Designing a minibinder for a Metallosphaera DUF2283 protein

The target is a DUF2283 domain-containing protein from Metallosphaera. Its binding site combines strands bearing hydrophobic and charged side chains with loops rich in aspartate and glutamate.

Target sequence: MQISNDFLKTMIRGTCKPYEGNQVVCLSEDVPIKDDPEILVEVDREDNNVLLRHIILDDEENSLYVEHFIDRDFLNVLERTNRVIILFVNERGEVLKRIAVTLTSEDVQTLRREMRLGIE

Starting binder, 71 residues with four helices: SRTKRDRLMAAEEAAEVRAFLEGLIRRAGLTPALLAIFRNTVARNLEYPGMSPKRRARYERVYGVAEELLA

Co-folded model of the target and the binder:
């Protein structure tokens, strides 16, 4: 599978953007190491940015995260589905890793609520 | 979803960031290669327009410490 160059030109390196259907493209080669990584999505209430985070190093007390800003249109995707496919893609449009994530109804409701509070 | 403490982004001073990263180097296998990858992800985030001054300051602090540790 290859992501078109026209789509990639709309992206900032290291960020994520909704693509076709339930797919989200992340323009980054810094992929999760684990086969079924924990993916966290949260809202920064200071600037209303949406962040996708995954752990790249973990010990019992602390975690080191890589973070990606997500285009806010992501919440429109969540209105239609809670099953999201995250595609880590290089600058040539090649898919390096594909991760299926199912957000709980609680997670989706939490994200929507936090976005509304940040807007209001 | 699971909330995990993000001590690095909560740190308000470079010394706290340094202690955290040095701890991971010692205990958890934060190699120079992995630290360089992490630094590069922070550098890319700094290019994002529209982040808050507080988040930018946190990323700049983290970037600076990572650079010092890699030097």
């Amino acid at each position: 599978m290859q992501i078109s160059n026209d789509f990639l030109k709309t992206m900032i390196r290291g960020t994520c953007k909704p693509y076709e259907g339930n797919q989200v493209v992340c323009l980054s080669e810094d992929v999760p190491i684990k086969d079924d990584p924990e993916i966290l999505v949260e809202v920064d209430r200071e600037d209303n940015n949406v962040l996708l985070r995954h752990i790249i190093l973990d010990d019992e007390e602390n975690s080191l995260y890589v973070e990606h800003f997500i285009d806010r249109d992501f919440l429109n995707v969540l209105e239609r589905t809670n099953r999201v496919i995250i595609l880590f893609v290089n600058e040539r449009g090649e898919v390096l890793k594909r991760i299926a994530v199912t957000l709980t109804s609680e997670d989706v409701q939490t994200l929507r609520r936090e976005m509304r509070l940040g807007i209001e | 979803s699971r909330t995990k403490r993000d001590r690095l982004m909560a740190a308000e001073e470079a010394a706290e960031v340094r202690a955290f990263l040095e701890g991971l180097i010692r205990r958890a296998g934060l190699t120079p290669a992995l630290l360089a990858i992490f630094r590069n992800t922070v550098a890319r985030n700094l290019e994002y327009p529209g982040m808050s001054p507080k988040r930018r300051a946190r990323y700049e602090r983290v970037y600076g410490v990572a650079e010092e540790l890699l030097a």

Nothing here is measured in a laboratory: both structures and outcomes are computed. Each variant is made from, and compared with, the best design so far, called the template.

1. Is it true, as a colleague thinks, that T41N+M51Y+R55Q+Y59D binds more poorly than the template? Yes, predicted binding is far poorer. In the template, binder T41 rests on target V66, while M51, R55 and Y59 gather around target F69. R55 also forms salt bridges with target D44 and E67, and Y59 hydrogen-bonds to the latter. The variant has no reliable pose. Removing a positive charge and adding a negative one beside these acids is a plausible cause, though no replacement is isolated.

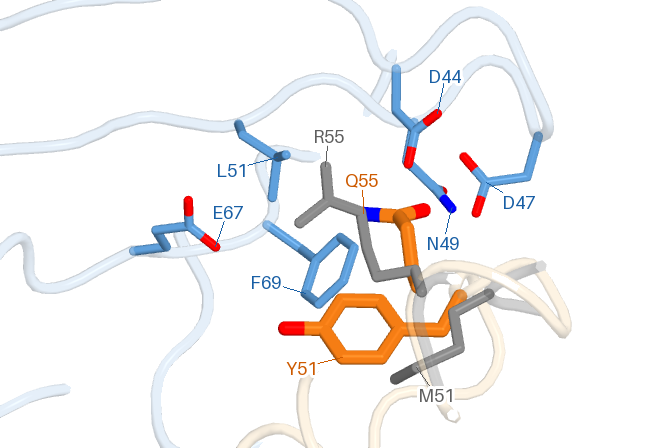
R55Q and M51Y are laid onto the template's pose near target D44, E67 and F69, with old side chains gray, new ones orange and target residues blue. In every panel, a dashed line is a polar contact in that particular model; the description keeps to bonds found in a majority of the models.

2. Suppose R2V+I37A+F38L+P49V is present. Does the binder become a poorer one? Yes, a far poorer one in the prediction. Binder position 49 loses its contact with target I12, and position 37 trades target D30 for P32. L38 still meets target L64, and position 2 has no steady contact either way. Thinner packing may outweigh a new hydrogen bond from binder Y48 to target N49, but the individual effects cannot be separated.

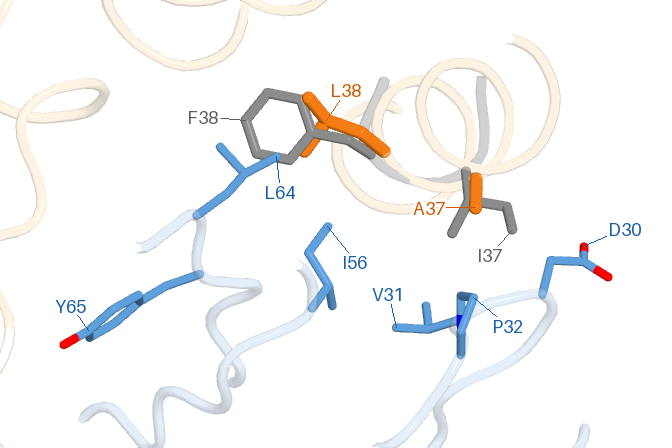
F38L and I37A are shown with target D30, P32 and L64.

3. True or false: Y48I makes the binder weaker? True, its computed binding is much weaker. The binder's loop tyrosine lies against target I12, T15 and F69, whereas isoleucine reaches only F69. Nearby, binder S52 exchanges packing on target D47 for a hydrogen bond. A short, branched side chain seems unable to cover the surface that the broad ring spans.

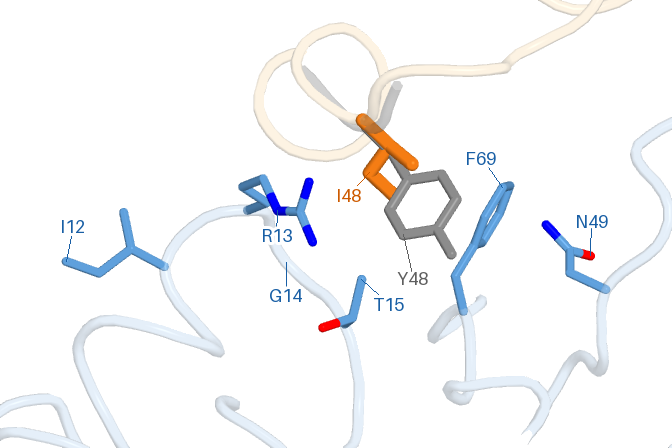
Y48I is shown with target I12, T15 and F69.

4. Would a colleague be correct that Y48M binds more poorly than the template? Yes, it is predicted to bind far more poorly. Methionine also keeps target F69 while losing I12 and T15. Small gains elsewhere, including a salt bridge from binder R55 to target E46, do not compensate. Length and flexibility appear to be no substitute for tyrosine's shape.

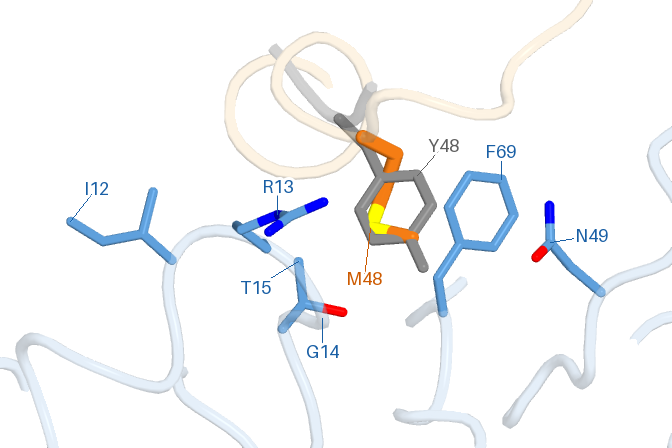
Y48M appears beside target I12, T15 and F69.

5. Suppose the binder carries K4L+L34F+E47Q+Y48F. Does binding suffer? Yes, severely, according to the prediction. In the template, binder K4 only grazes the target, L34 sits against target I56 and L57, and E47 pairs with target R13. The variant removes that pair's negative charge, enlarges residue 34 and drops the hydroxyl of Y48. It cannot be placed on the target with confidence, so the cause stays open, as does the effect of Y48F alone.

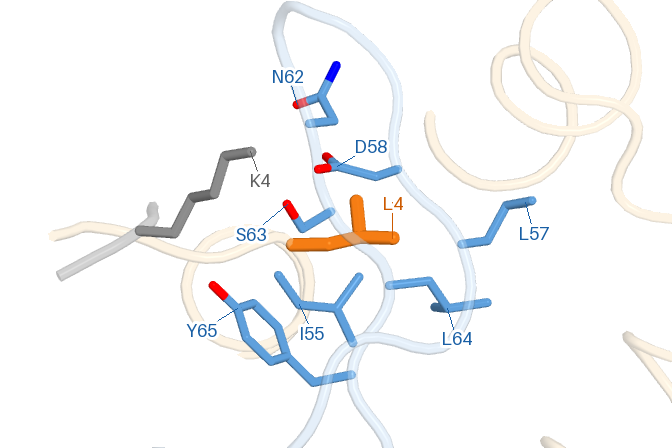
K4L is laid onto the template's pose near target I55, D58, S63 and Y65.

6. True or false: M51K weakens binding? True, the predicted loss is large. Binder M51, in the same loop as Y48, leans on target F69, and the lysine variant yields no dependable pose. Lysine is similarly long but ends in a charge that is costly to bury, which suggests that this spot needs a nonpolar side chain.

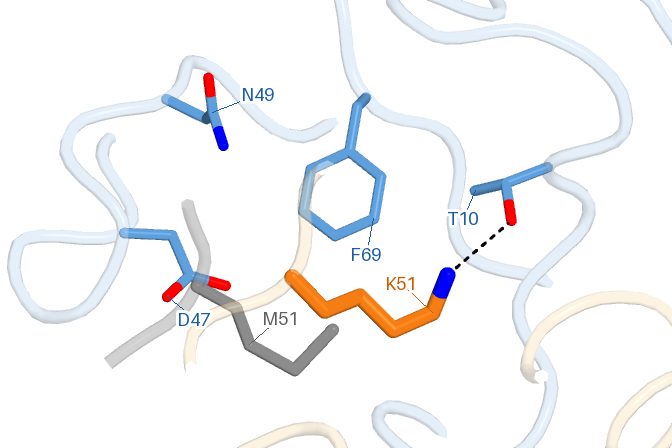
M51K is shown with target D47, N49 and F69.

7. Is it true that A28D binds more poorly than the template? Yes, modelled binding is poorer. Binder A28, in helix 2, nestles against target L57 and D59. Aspartate loses L57 and brings its negative charge close to D59. Repulsion and lost packing probably outweigh the hydrogen bonds gained elsewhere, from binder Y48 to target N49 and from binder S52 to target D47.

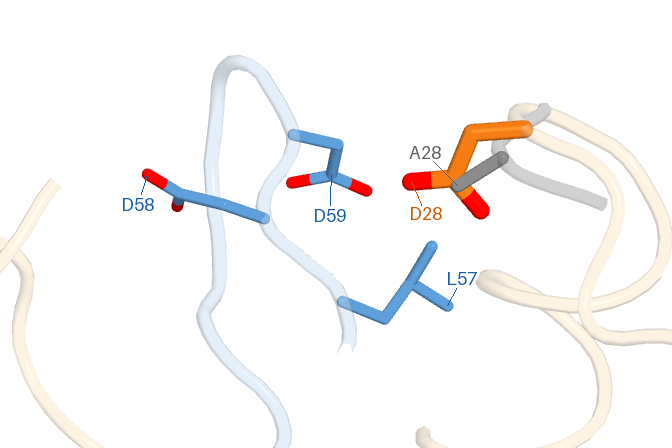
A28D is shown with target L57, D58 and D59.

8. Suppose N45H is introduced. Is the result a poorer binder? Yes, it is expected to be a far poorer one. Binder N45, in helix 3, hydrogen-bonds to the backbone of target E67 and touches target F69. With histidine, no trustworthy pose emerges. A backbone partner offers little room for adjustment, so the bulkier ring may be unable to reproduce the amide's geometry.

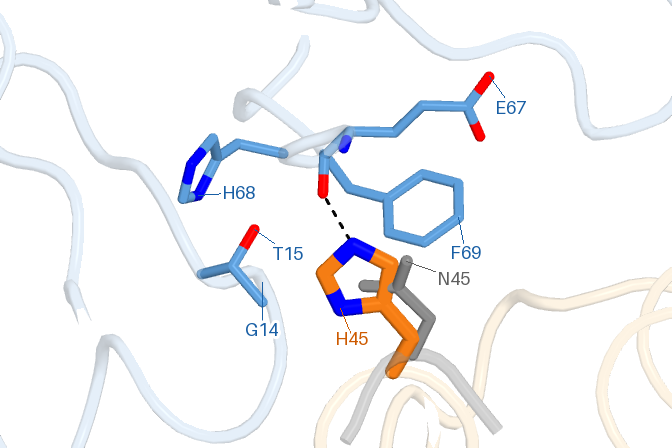
N45H appears with target E67, H68 and F69.

9. True or false: A11L makes the binder weaker? False, predicted binding becomes stronger, and this variant is the new template. Binder position 11 lies in a loop and makes no steady target contact as either alanine or leucine. The contacts do not explain the gain, although an effect on the binder's own packing is conceivable.

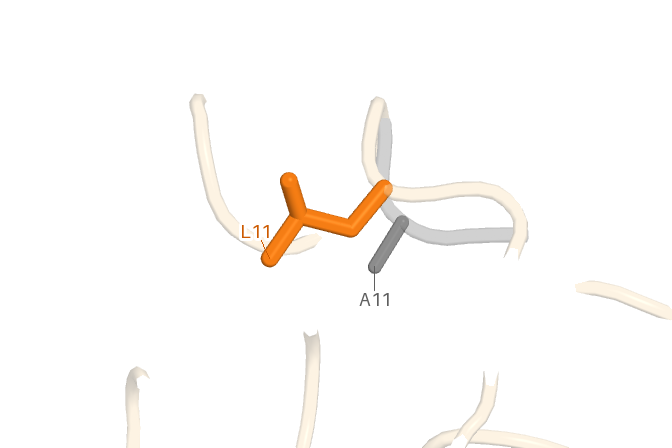
A11L is shown with no target residue close enough to be drawn.

10. A colleague thinks G29N binds more poorly than the template. Is that so? No, computed binding is comparable. This binder loop position only brushes target L57, whether it holds glycine or asparagine, so the added amide seems to have little to engage. The template keeps G29.

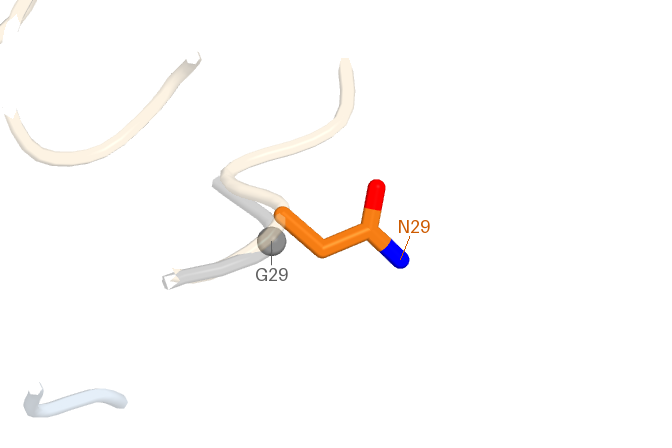
G29N is shown with no target residue near enough to appear.

11. Suppose L8F+L24P+R55E+Y59R is present. Does the binder become a poorer one? Yes, far poorer in the prediction. In the template, binder L8 skims target L64, L24 rests on target L57 and L64, R55 pairs with target D44, D47 and E67, and Y59 hydrogen-bonds to that same E67. The variant's placement is uncertain. Proline could disrupt helix 2, and glutamate at 55 would face a cluster of acids, but neither can be singled out.

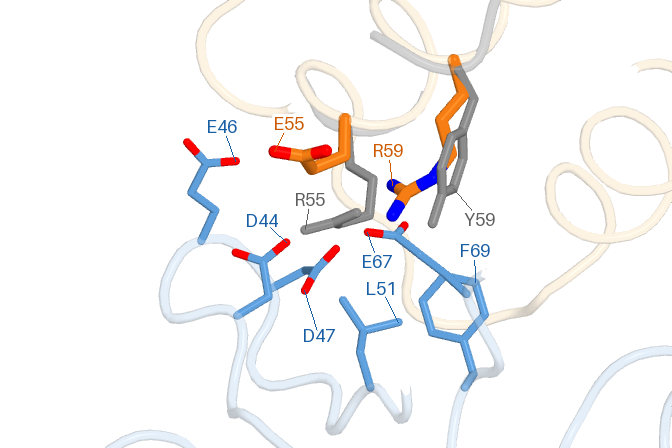
R55E and Y59R are laid onto the template's pose near target D44, D47, E67 and F69.

12. True or false: D6V+L24F+R27L+A28N weakens binding? True, modelled binding is weaker. Binder V6 removes a negative charge near target E67, and F24 spreads beyond target L57 and L64 onto D58, D59, N62 and S63. Binder position 27 remains marginal, while N28 loses alanine's hold on target L57 and D59. That loss may contribute, and the larger ring's wider reach is not enough to make the combination an improvement.

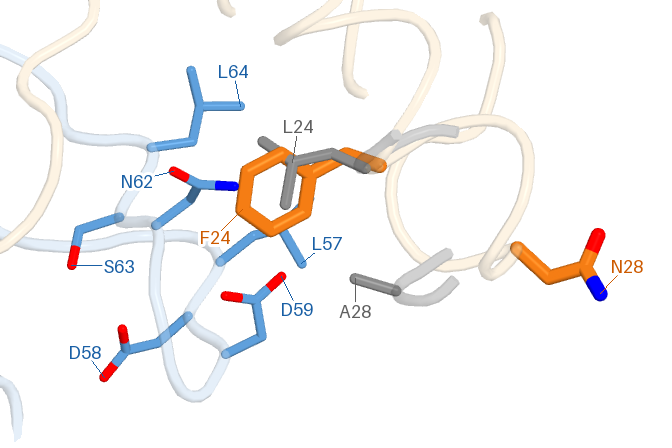
L24F and A28N are shown with target L57, D59, N62 and L64.

13. Is it true that the binder with I37K+T41S+R58Y+E67D binds more poorly than the template? No, it is predicted to bind more strongly, and it becomes the template. In helix 3, binder I37 lies against target D30, V31 and P32. K37 instead forms a salt bridge with D30, hydrogen-bonds to the V31 backbone and lies along target I33 and V66. Binder S41 keeps its V66 contact, Y58 gives up a salt bridge with target E46, and binder position 67 has no steady contact. The pose also shifts: binder L34 leaves target P32 and L57, and binder R2 gains a hydrogen bond to the target's V43 backbone, despite nearing target R45 and R53. Lysine's charged tip and nonpolar stem plausibly suit this mixed patch, but the credit belongs to the whole set.

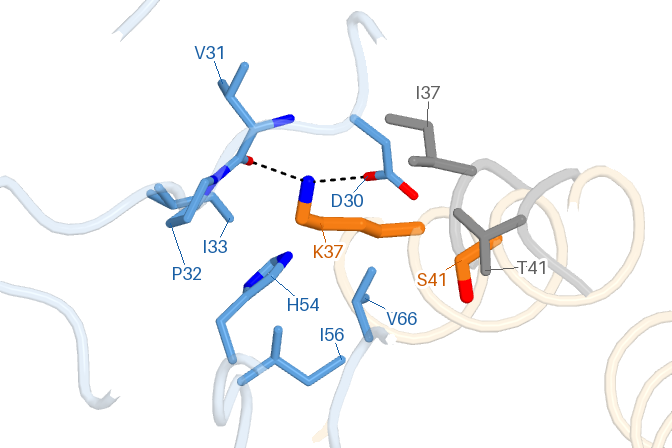
I37K and T41S are shown with target D30, V31, I33 and V66.

14. Suppose the binder carries F20L. Does it bind less well? Yes, predicted binding declines. Both side chains, in helix 2, touch target N62, but binder K4 loses its packing against target S63. The ring may help position the neighbouring helix, though the contacts explain this result only partly.

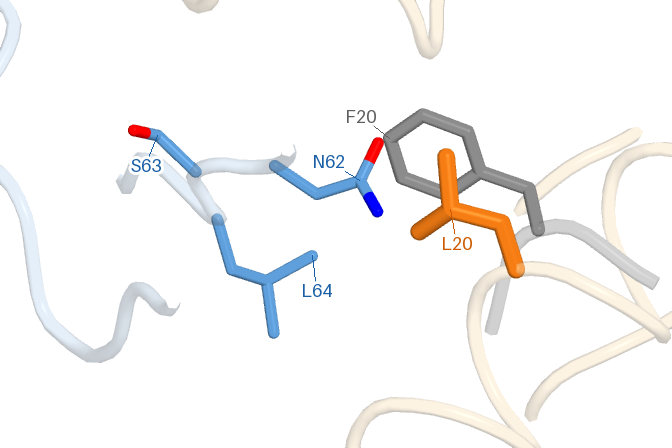
F20L appears with target N62, S63 and L64.

15. True or false: R5V+F38A+S41T+R55I makes the binder weaker? True, it is computed to be much weaker. In the template, binder R5 pairs with target E42 and rests on target L40 and Y65, F38 and S41 meet target L64 and V66 respectively, and R55 engages the acidic cluster. The variant has no convincing pose. Since S41T restores the starting residue, the lost charges and ring are the likelier causes.

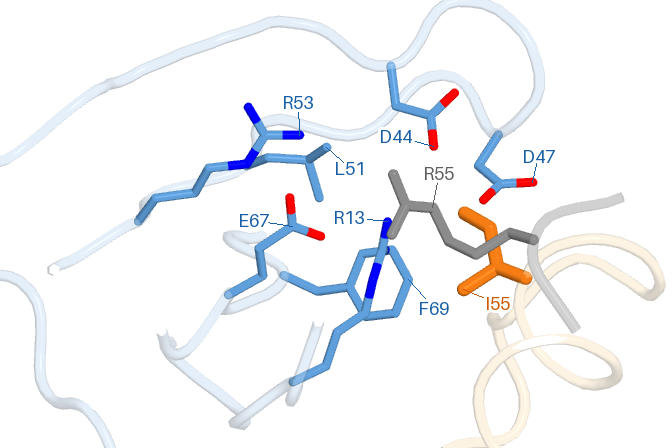
R55I is laid onto the template's pose near target D44, D47, E67 and F69.

16. Would a colleague be correct that Y59E binds more poorly than the template? Yes, expected binding is poorer. Binder Y59, in helix 4, hydrogen-bonds to target E67 and leans on target F69. Glutamate does neither and probably repels that acid. Farther off, binder R2 loses its bond to target V43 and binder K4 its salt bridge with target D58, while added packing by binder L34 and K37 does not make up the difference.

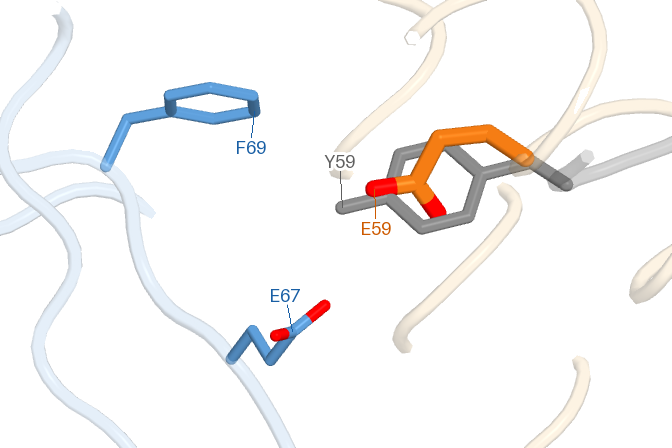
Y59E is shown with target E67 and F69.

The best design overall is variant 13, which carries A11L+I37K+T41S+R58Y+E67D. It is predicted to bind far better than the starting design, with a confidently modelled interface.

Final sequence: SRTKRDRLMALEEAAEVRAFLEGLIRRAGLTPALLAKFRNSVARNLEYPGMSPKRRAYYERVYGVADELLA

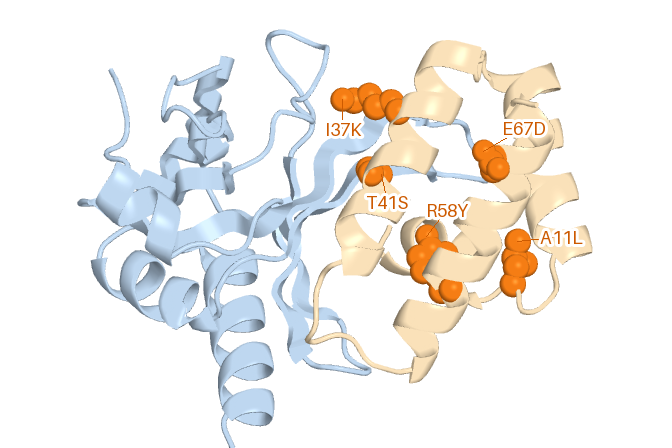
The final complex shows the target in pale blue and the binder in pale orange, with side chains that differ from the start as orange spheres.

What does this target want from a binder? The predictions favor close packing around target F69. Single replacements give the clearest evidence here: the binder does best with tyrosine at 48 to reach target I12 and T15, nonpolar methionine at 51, asparagine at 45 to bond to the backbone of target E67, and tyrosine at 59 to bond to its side chain.

Around target L57, N62 and L64, they favor an aromatic ring at binder position 20 and a small nonpolar residue at 28, accompanied by the hydrophobic L24, L30 and F38. They also favor positive charges facing the target's acids, with binder R55 at D44, D47 and E67, binder K37 and R44 at D30, and binder R5 at E42, although that evidence comes from contacts and combined replacements. Leucine at binder position 11 is favored without any steady target contact.

The predictions argue against placing acids beside target D59 or E67, putting lysine at binder position 51 or histidine at 45, and exchanging the binder's rings at 20 and 48 for aliphatic side chains.